The target was the phosphocarrier protein NPr from Pontiella.

Target sequence: MYLREKEGTLDTHSQIVRINSRFGLHMRPAAEISKVASNFDAIVVFYKGVRIAHAHSVVEMLMLGAFHGDELKMTSVGSDAKEALKAIADLLADYSDDQSPQDIDSEAA

Starting nanobody, numbered sequentially along the chain: QVQLVESGGGLVQAGGSLRLSCAASGFISGAIVLAWYRQAPGKEREWVAAIDPLQGSIKYADSVKGRFTISRDNAKNTVYLQMNSLKPEDTAVYYCYVMGRDEYWGQGTQVTVSA

Co-folded model of the target and the binder:
């Protein structure tokens, strides 16, 4: 069903991204994605199986239930579609578990 | 199994108008973005307009802003592209696209704008 080369050669922009955070696509990376997505004239959407999330919506991204190591299809439409995909892919590739959940919890304190 | 069918293309003089329609022949699960693309002879297919009915957002390529309007009719499950002030450079095959769980493309409708 999915043809990567066909998707990559069409005017729509799609790619597969992997969740590198050890705690999955949790609140912090989702908030960073939403912030980055808002800089582009594009609609960006994540797919995990039958679940779908707009990149500008933290709540929708959390509801994907994406875990460490999961691969998501990311698709974009718009004037900045290619740039938006690259920026978000770079964010996800660079987002590692160097910020542990304990660090996140102590920030809240 | 789902087919998108475009209609409304044709020959028109510069400055004229056309309205394209795109109807789905079946159910499209999880449709999120409805869009129009176009491809001129010898060029790559390019994005023209998109509507995200769930978020209410509508976007246009710079080359068509102010001249083209994308819309949809919920009752008819149909997407439209109103094209006004047409120019010869708008000559292309126009394709309907639905981004949902899967991607769906129509077969295209020819629009030719003569000087």
């Amino acid at each position: 069903m999915y043809l990567r080369e066909k998707e990559g050669t069409l005017d729509t922009h799609s790619q597969i991204v992997r969740i590198n955070s050890r705690f999955g696509l949790h609140m912090r990376p989702a908030a960073e994605i939403s912030k980055v997505a808002s800089n582009f004239d594009a609609i960006v959407v994540f797919y995990k199986g039958v679940r779908i999330a707009h990149a500008h919506s933290v709540v929708e991204m959390l509801m994907l239930g994406a875990f460490h190591g999961d691969e998501l299809k990311m698709t974009s439409v718009g004037s900045d579609a290619k740039e938006a995909l690259k920026a978000i892919a770079d964010l996800l590739a660079d987002y590692s578990d160097d910020q542990s959940p304990q660090d996140i919890d102590s920030e809240a304190a | 199994q789902v087919q998108l069918v475009e209609s409304g293309g044709g020959l028109v003089q510069a400055g004229g108008s056309l309205r394209l329609s795109c109807a789905a022949s079946g159910f499209i699960s999880g449709a999120i973005v409805l869009a129009w693309y176009r491809q001129a002879p010898g060029k790559e297919r390019e994005w023209v307009a998109a509507i995200d009915p769930l978020q209410g957002s509508i976007k246009y390529a710079d080359s068509v802003k102010g001249r083209f309007t994308i819309s949809r009719d919920n009752a008819k499950n149909t997407v439209y592209l109103q094209m006004n002030s047409l120019k010869p450079e708008d000559t292309a095959v126009y394709y309907c696209y639905v981004m949902g769980r899967d991607e769906y493309w129509g077969q295209g409708t020819q629009v030719t704008v003569s000087a």

All structures here were modeled, so every effect on binding is a prediction rather than a measurement.

## Variant 1: positions 57 and 100

The binder was mutated from S to G at position 57, in CDR2, and from G to D at position 100, in CDR3. S57 had grazed target I43, while the backbone of G100 had hydrogen-bonded to target Y47.

The pair was predicted to be deleterious, and the starting design remained the current lead. No reliable binding mode emerged. An aspartate may have strained a backbone suited to glycine, but the two effects could not be separated.

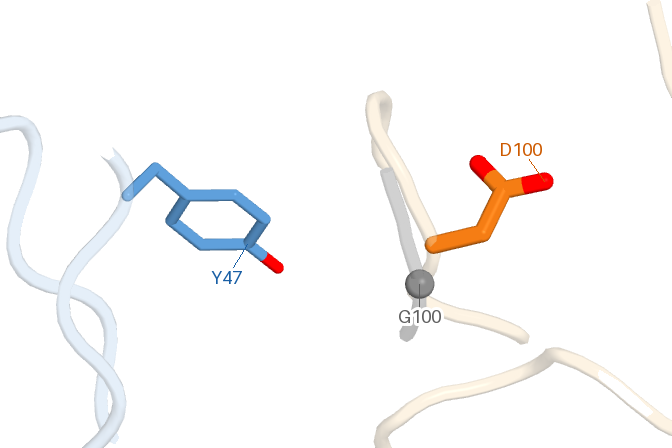
G to D at position 100 beside target Y47, with the old side chain gray, the new one orange and target residues blue. Dashes in these pictures mark polar contacts in a single prediction; the text counts only contacts that most of the models share.

## Variant 2: position 32

A single CDR1 mutation, I to L at position 32, replaced a side chain that lay against target V45, I52 and H54.

The prediction was deleterious, and the complex could not be modeled with confidence. Leucine is about as large and hydrophobic as isoleucine but branches farther from the backbone, so shape was the likely difficulty.

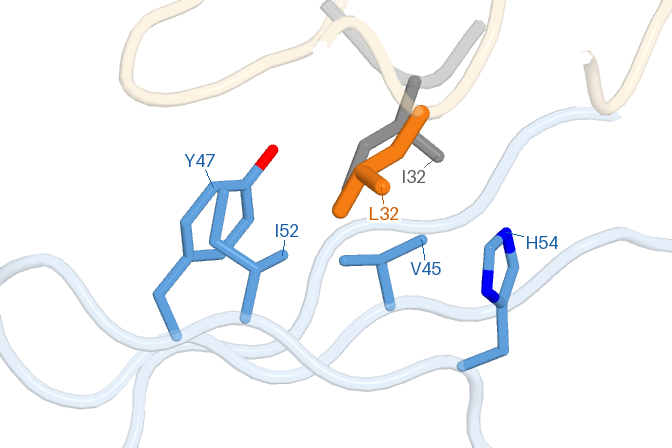
I to L at position 32, with target V45, Y47, I52 and H54.

## Variant 3: positions 33, 100 and 101

This variant combined V to S at position 33, G to M at position 100 and R to N at position 101. V33, in CDR1, had covered target I43 and V77. In CDR3, G100 had bonded to target Y47 and R101 had rested on target V50.

Together they were predicted to be deleterious, leaving the binder's placement uncertain. Polar serine would be a poor partner for hydrophobic strand residues, although either CDR3 mutation could also have contributed.

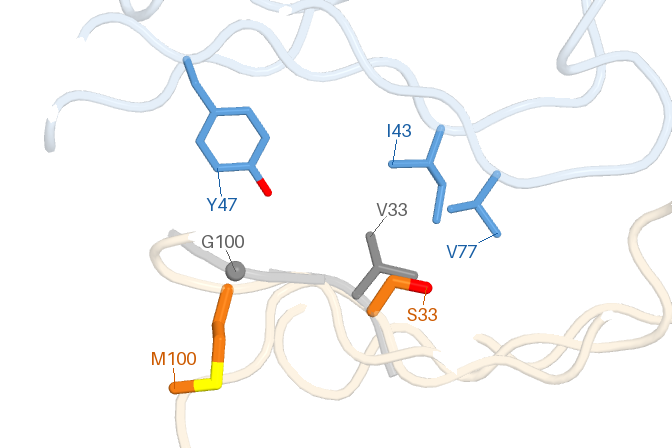
V to S at position 33 and G to M at position 100, with target I43, Y47 and V77.

## Variant 4: positions 57 and 100

The mutations were S to R at position 57, at the edge of target I43, and G to S at position 100, where the backbone met target Y47.

This combination was predicted to be deleterious and gave no dependable model of the complex. A long, charged arginine may have suited the neighborhood of I43 poorly, or the CDR3 loop may have needed glycine's flexibility.

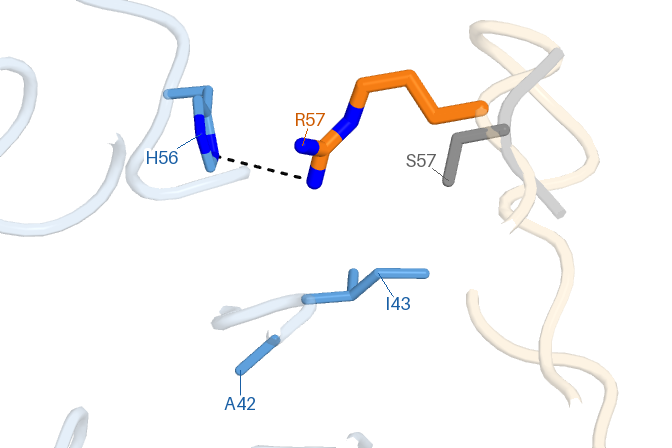
S to R at position 57, with target A42, I43 and H56.

## Variant 5: positions 33, 99 and 101

Here the binder received V to I at position 33, M to I at position 99 and R to L at position 101. V33 had contacted target I43 and V77, M99 had spanned target V45, T75 and V77, and R101 had touched target V50.

The set was predicted to be beneficial and became the current lead. I33 kept valine's partners and added V45, I99 retained only T75, and L101 stayed on V50. G100 lost its bond to Y47. Better-matched aliphatic side chains on this nonpolar surface plausibly outweighed the losses, though no one mutation could be credited.

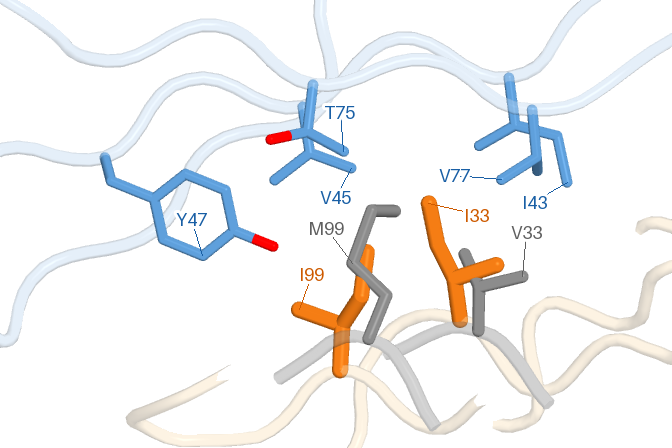
M to I at position 99 and V to I at position 33, with target I43, V45, Y47, T75 and V77.

## Variant 6: positions 30 and 99

G to E at position 30, in CDR1, accompanied I to G at position 99. G30 had only brushed target I52, whereas I99 sat against target T75.

The variant was predicted to be deleterious, with no trustworthy binding geometry. Glycine would have removed the packing on T75 and loosened CDR3, and glutamate would have brought charge near hydrophobic I52. Either could have been costly.

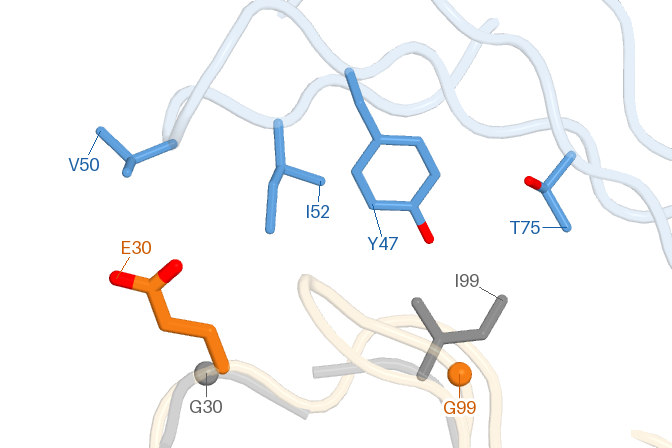
I to G at position 99 and G to E at position 30, with target Y47, V50, I52 and T75.

## Variant 7: positions 32 and 59

I to L at position 32 was paired with K to V at position 59, in CDR2. In the current lead, I32 touched target I52, while K59 lay along target A42 and I43 and formed a salt bridge with target D41.

The predicted effect was strongly deleterious, and the binder found no convincing placement. Valine lacks lysine's reach and charge, so losing the salt bridge probably compounded a leucine mutation already unfavorable in variant 2.

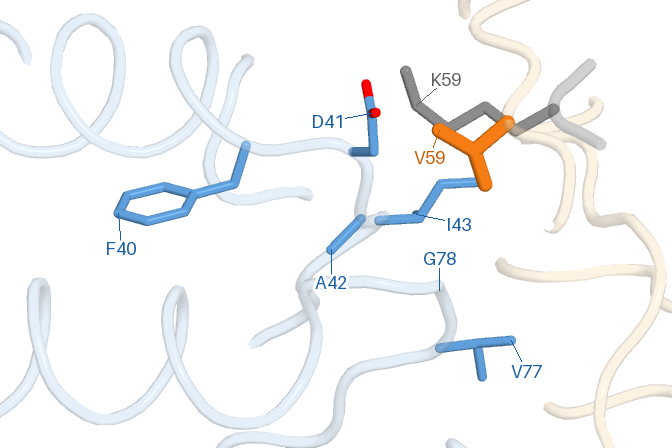
K to V at position 59, with target F40, D41, A42, I43, V77 and G78.

## Variant 8: position 53

The mutation P to I at position 53 altered a CDR2 residue that had no persistent contact with the target.

It was predicted to be beneficial and was carried forward. I53 also stayed clear of the target, and binder I33 lost its contact with target V45, so the contacts did not explain the gain. Removing proline's backbone constraint may have let the loop settle differently.

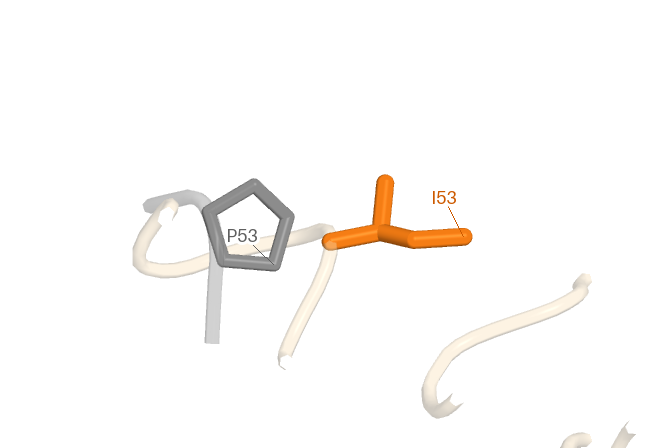
P to I at position 53, with no target residue near enough to be drawn.

## Variant 9: positions 32, 100 and 102

This variant carried I to L at position 32, G to S at position 100 and D to E at position 102. I32 now leaned on target Y47, the G100 backbone bonded to target K73, and D102 skimmed that same lysine.

These conservative mutations were predicted to be deleterious, and the current lead stood. L32 contacted target I52 instead, the S100 backbone bonded to Y47, and E102 lay at the fringe of Y47. Drawing CDR3 away from K73 may have hurt, as may the leucine.

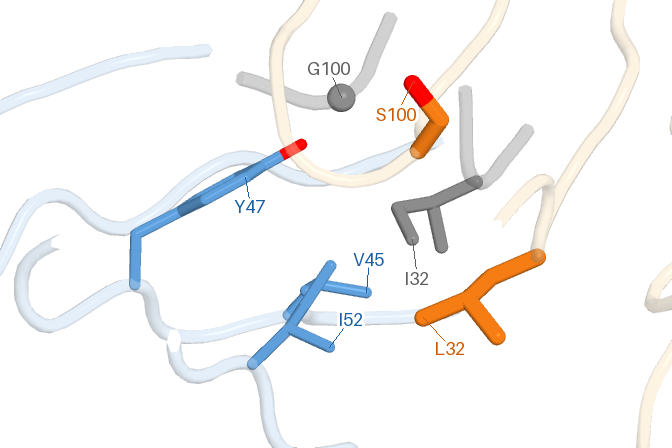
I to L at position 32 and G to S at position 100, with target V45, Y47 and I52.

## Variant 10: positions 33 and 101

I to L at position 33 came with L to Y at position 101. I33 had covered target I43 and V77, and the L101 backbone had bonded to target K73.

A strongly deleterious effect was predicted, and the binder adopted a different orientation. L33 kept V77 but lost I43, while Y101 retained the backbone bond and pressed against target Y47 and K73. The altered branching or the bulky ring may have disturbed the fit against the strands.

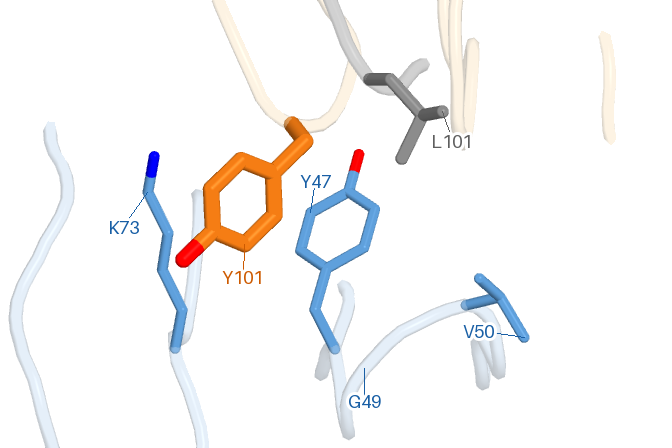
L to Y at position 101, with target Y47, G49, V50 and K73.

## Variant 11: positions 52 and 97

The binder was changed from D to M at position 52, in CDR2, and from Y to F at position 97, in CDR3. D52 had nestled against target H54 and hydrogen-bonded to it; Y97 had lightly touched target H13 and V77.

The pair was predicted to be strongly deleterious, and no well-defined complex resulted. Both mutations removed polar groups. Methionine cannot replace a carboxylate as a partner for histidine, making position 52 the likelier, though unproven, cause.

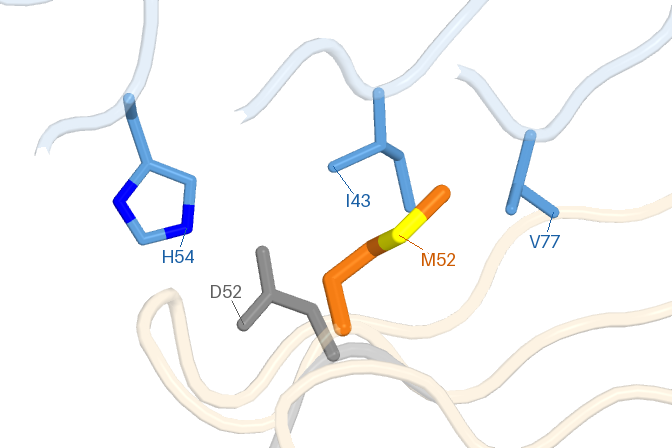
D to M at position 52, laid onto the earlier design's pose, with target I43, H54 and V77.

## Variant 12: positions 31 and 32

Neighboring CDR1 residues changed together: A to S at position 31 and I to A at position 32. A31 had made no lasting target contact, and I32 had rested on target Y47.

Predicted to be beneficial, this variant became the current lead. S31 made a backbone hydrogen bond to Y47 and contacted target I52, A32 had no regular partner, and binder L101 gained target G49. Less bulk at position 32 may have let the adjacent backbone approach the target.

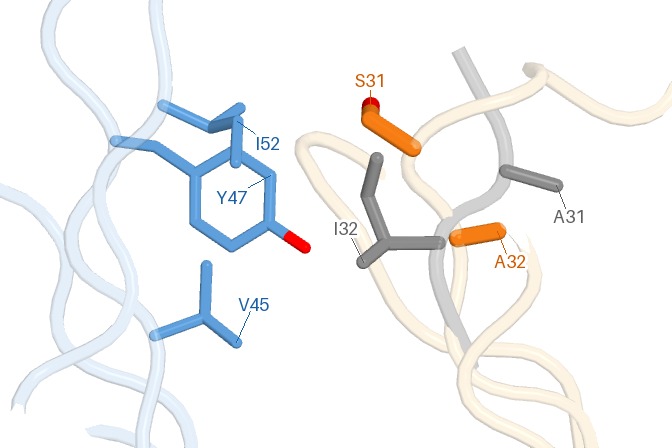
I to A at position 32 and A to S at position 31, with target V45, Y47 and I52.

## Variant 13: positions 52 and 101

D to F at position 52 was combined with L to D at position 101. D52 had hydrogen-bonded to target H54; L101 had lain on target Y47 and G49, its backbone bonded to target K73.

The outcome was predicted to be strongly deleterious. F52 spread over target I43, V45 and H54 without the hydrogen bond, and D101 kept only its backbone bond. Binder S31 and Y97 gained packing on target Y47 and V77, respectively. The added nonpolar contact apparently could not repay the lost polar pairing, the lost leucine packing, or both.

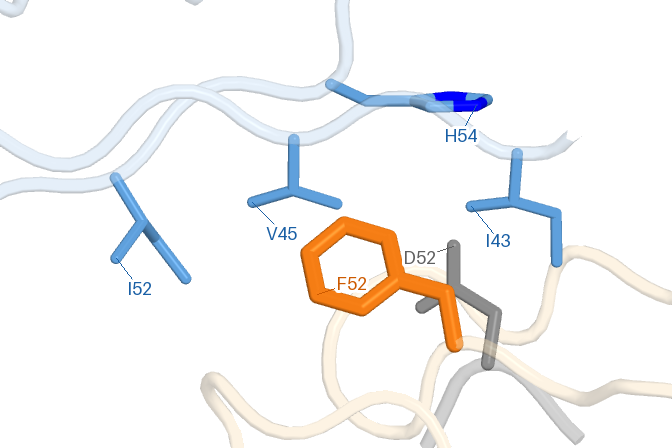
D to F at position 52, with target I43, V45, I52 and H54.

## Variant 14: positions 54, 55 and 100

The mutations were L to S at position 54, Q to G at position 55 and G to S at position 100. In CDR2, L54 had contacted target I52 and H54, and Q55 had hydrogen-bonded to target H54, H56 and E60. G100 had bonded to target K73.

The combination was predicted to be strongly deleterious, and the binder shifted. S54 only grazed target H54 and E60, G55 disengaged, and the S100 backbone switched to target Y47. Binder S31 lost its bond to Y47 and binder Y37 left target H13, while K59 and L101 picked up target F40 and V50, respectively. Stripping CDR2 of both packing and polar groups was the likely cost.

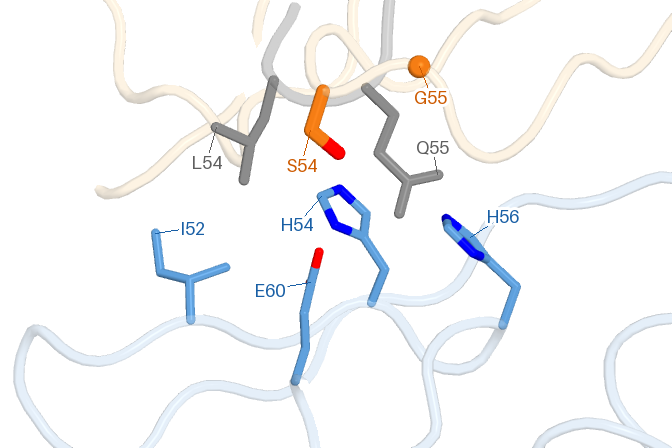
Q to G at position 55 and L to S at position 54, with target I52, H54, H56 and E60.

## Variant 15: positions 54 and 56

L to Y at position 54 was made alongside G to I at position 56. Binder L54 had rested on target I52 and H54, while G56 had no consistent partner.

The pair was predicted to be beneficial and was adopted as the current lead. With the binder repositioned, Y54 lay against target H54 and E60 and hydrogen-bonded to E60, and I56 met target H56. Binder A32 gained target V45 and a backbone bond to H54, and D52 bonded to H56. The S31 bond to target Y47 and the Y37 contacts with target H13 were lost. Tyrosine's ring and hydroxyl plausibly suited the histidine and glutamate, though isoleucine may have shared the credit.

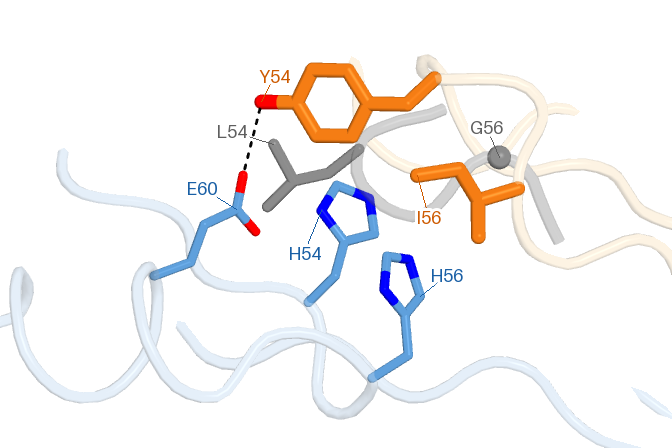
L to Y at position 54 and G to I at position 56, with the old binder laid onto the new pose beside target H54, H56 and E60.

## Variant 16: positions 30 and 57

G to S at position 30 was joined by S to I at position 57. G30 had been in marginal contact with target I52, and S57 had sat against target I43.

This was predicted to be strongly deleterious. S30 did not engage, while I57 reached target I43, H54 and H56, and the binder moved. Binder S31, K59 and G100 gained interactions with target I52, D41 and K73, respectively, but A32 lost V45 and its bond to H54, and D52 lost its bond to H56. The larger side chain at position 57 may have crowded the histidines and displaced their partners.

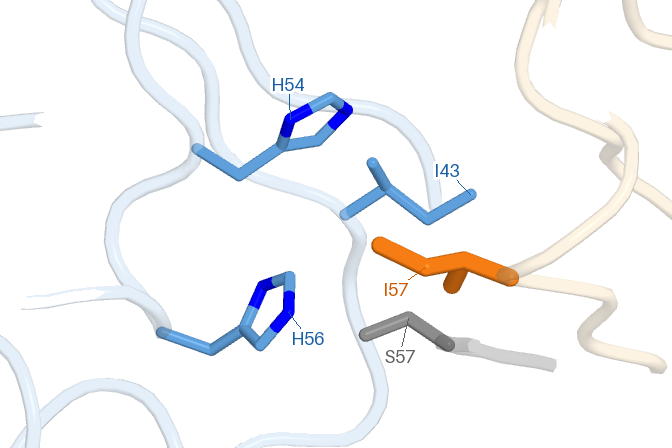
S to I at position 57, with target I43, H54 and H56.

## What the predictions favor

Variant 15, which also carried the mutations of variants 5, 8 and 12, was the best design. Its interface was modeled with confidence, and its predicted binding was far better than the starting design's.

Final sequence: QVQLVESGGGLVQAGGSLRLSCAASGFISGSAILAWYRQAPGKEREWVAAIDIYQISIKYADSVKGRFTISRDNAKNTVYLQMNSLKPEDTAVYYCYVIGLDEYWGQGTQVTVSA

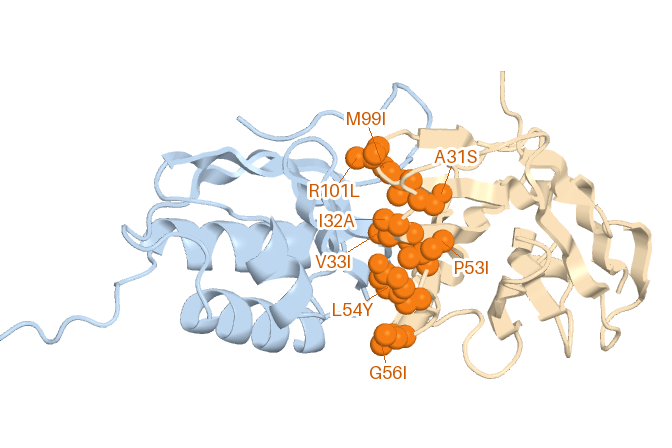
The whole final complex, with the target pale blue, the binder pale orange and side chains that differ from the start as orange spheres.

The predictions favored aliphatic side chains on the target's strands: binder I33 on I43, V45 and V77, I99 on T75 and nearby T12, and L101 on V50 and I52. Framework Y37 and W47, never varied, also covered target V77.

Around target H54, H56 and E60, they favored hydrogen-bonding groups alongside packing, supplied by binder D52, Y54 and the backbone of a small A32, with I56 against the second histidine. Target D41 was met by lysines, with binder K59 lying along it and K65 forming a salt bridge. Isoleucine at binder position 53 was preferred to proline without touching the target.

Leucine at binder position 32 was disfavored on its own. Other warnings came from combined mutations and were less certain: hydrophobic replacements for D52 or K59, serine or leucine at position 33, truncation at positions 54, 55 or 99, tyrosine or aspartate at position 101, and replacement of G30, S57 or G100. Added bulk was not favored when it came at the expense of hydrogen bonds to the target's histidines.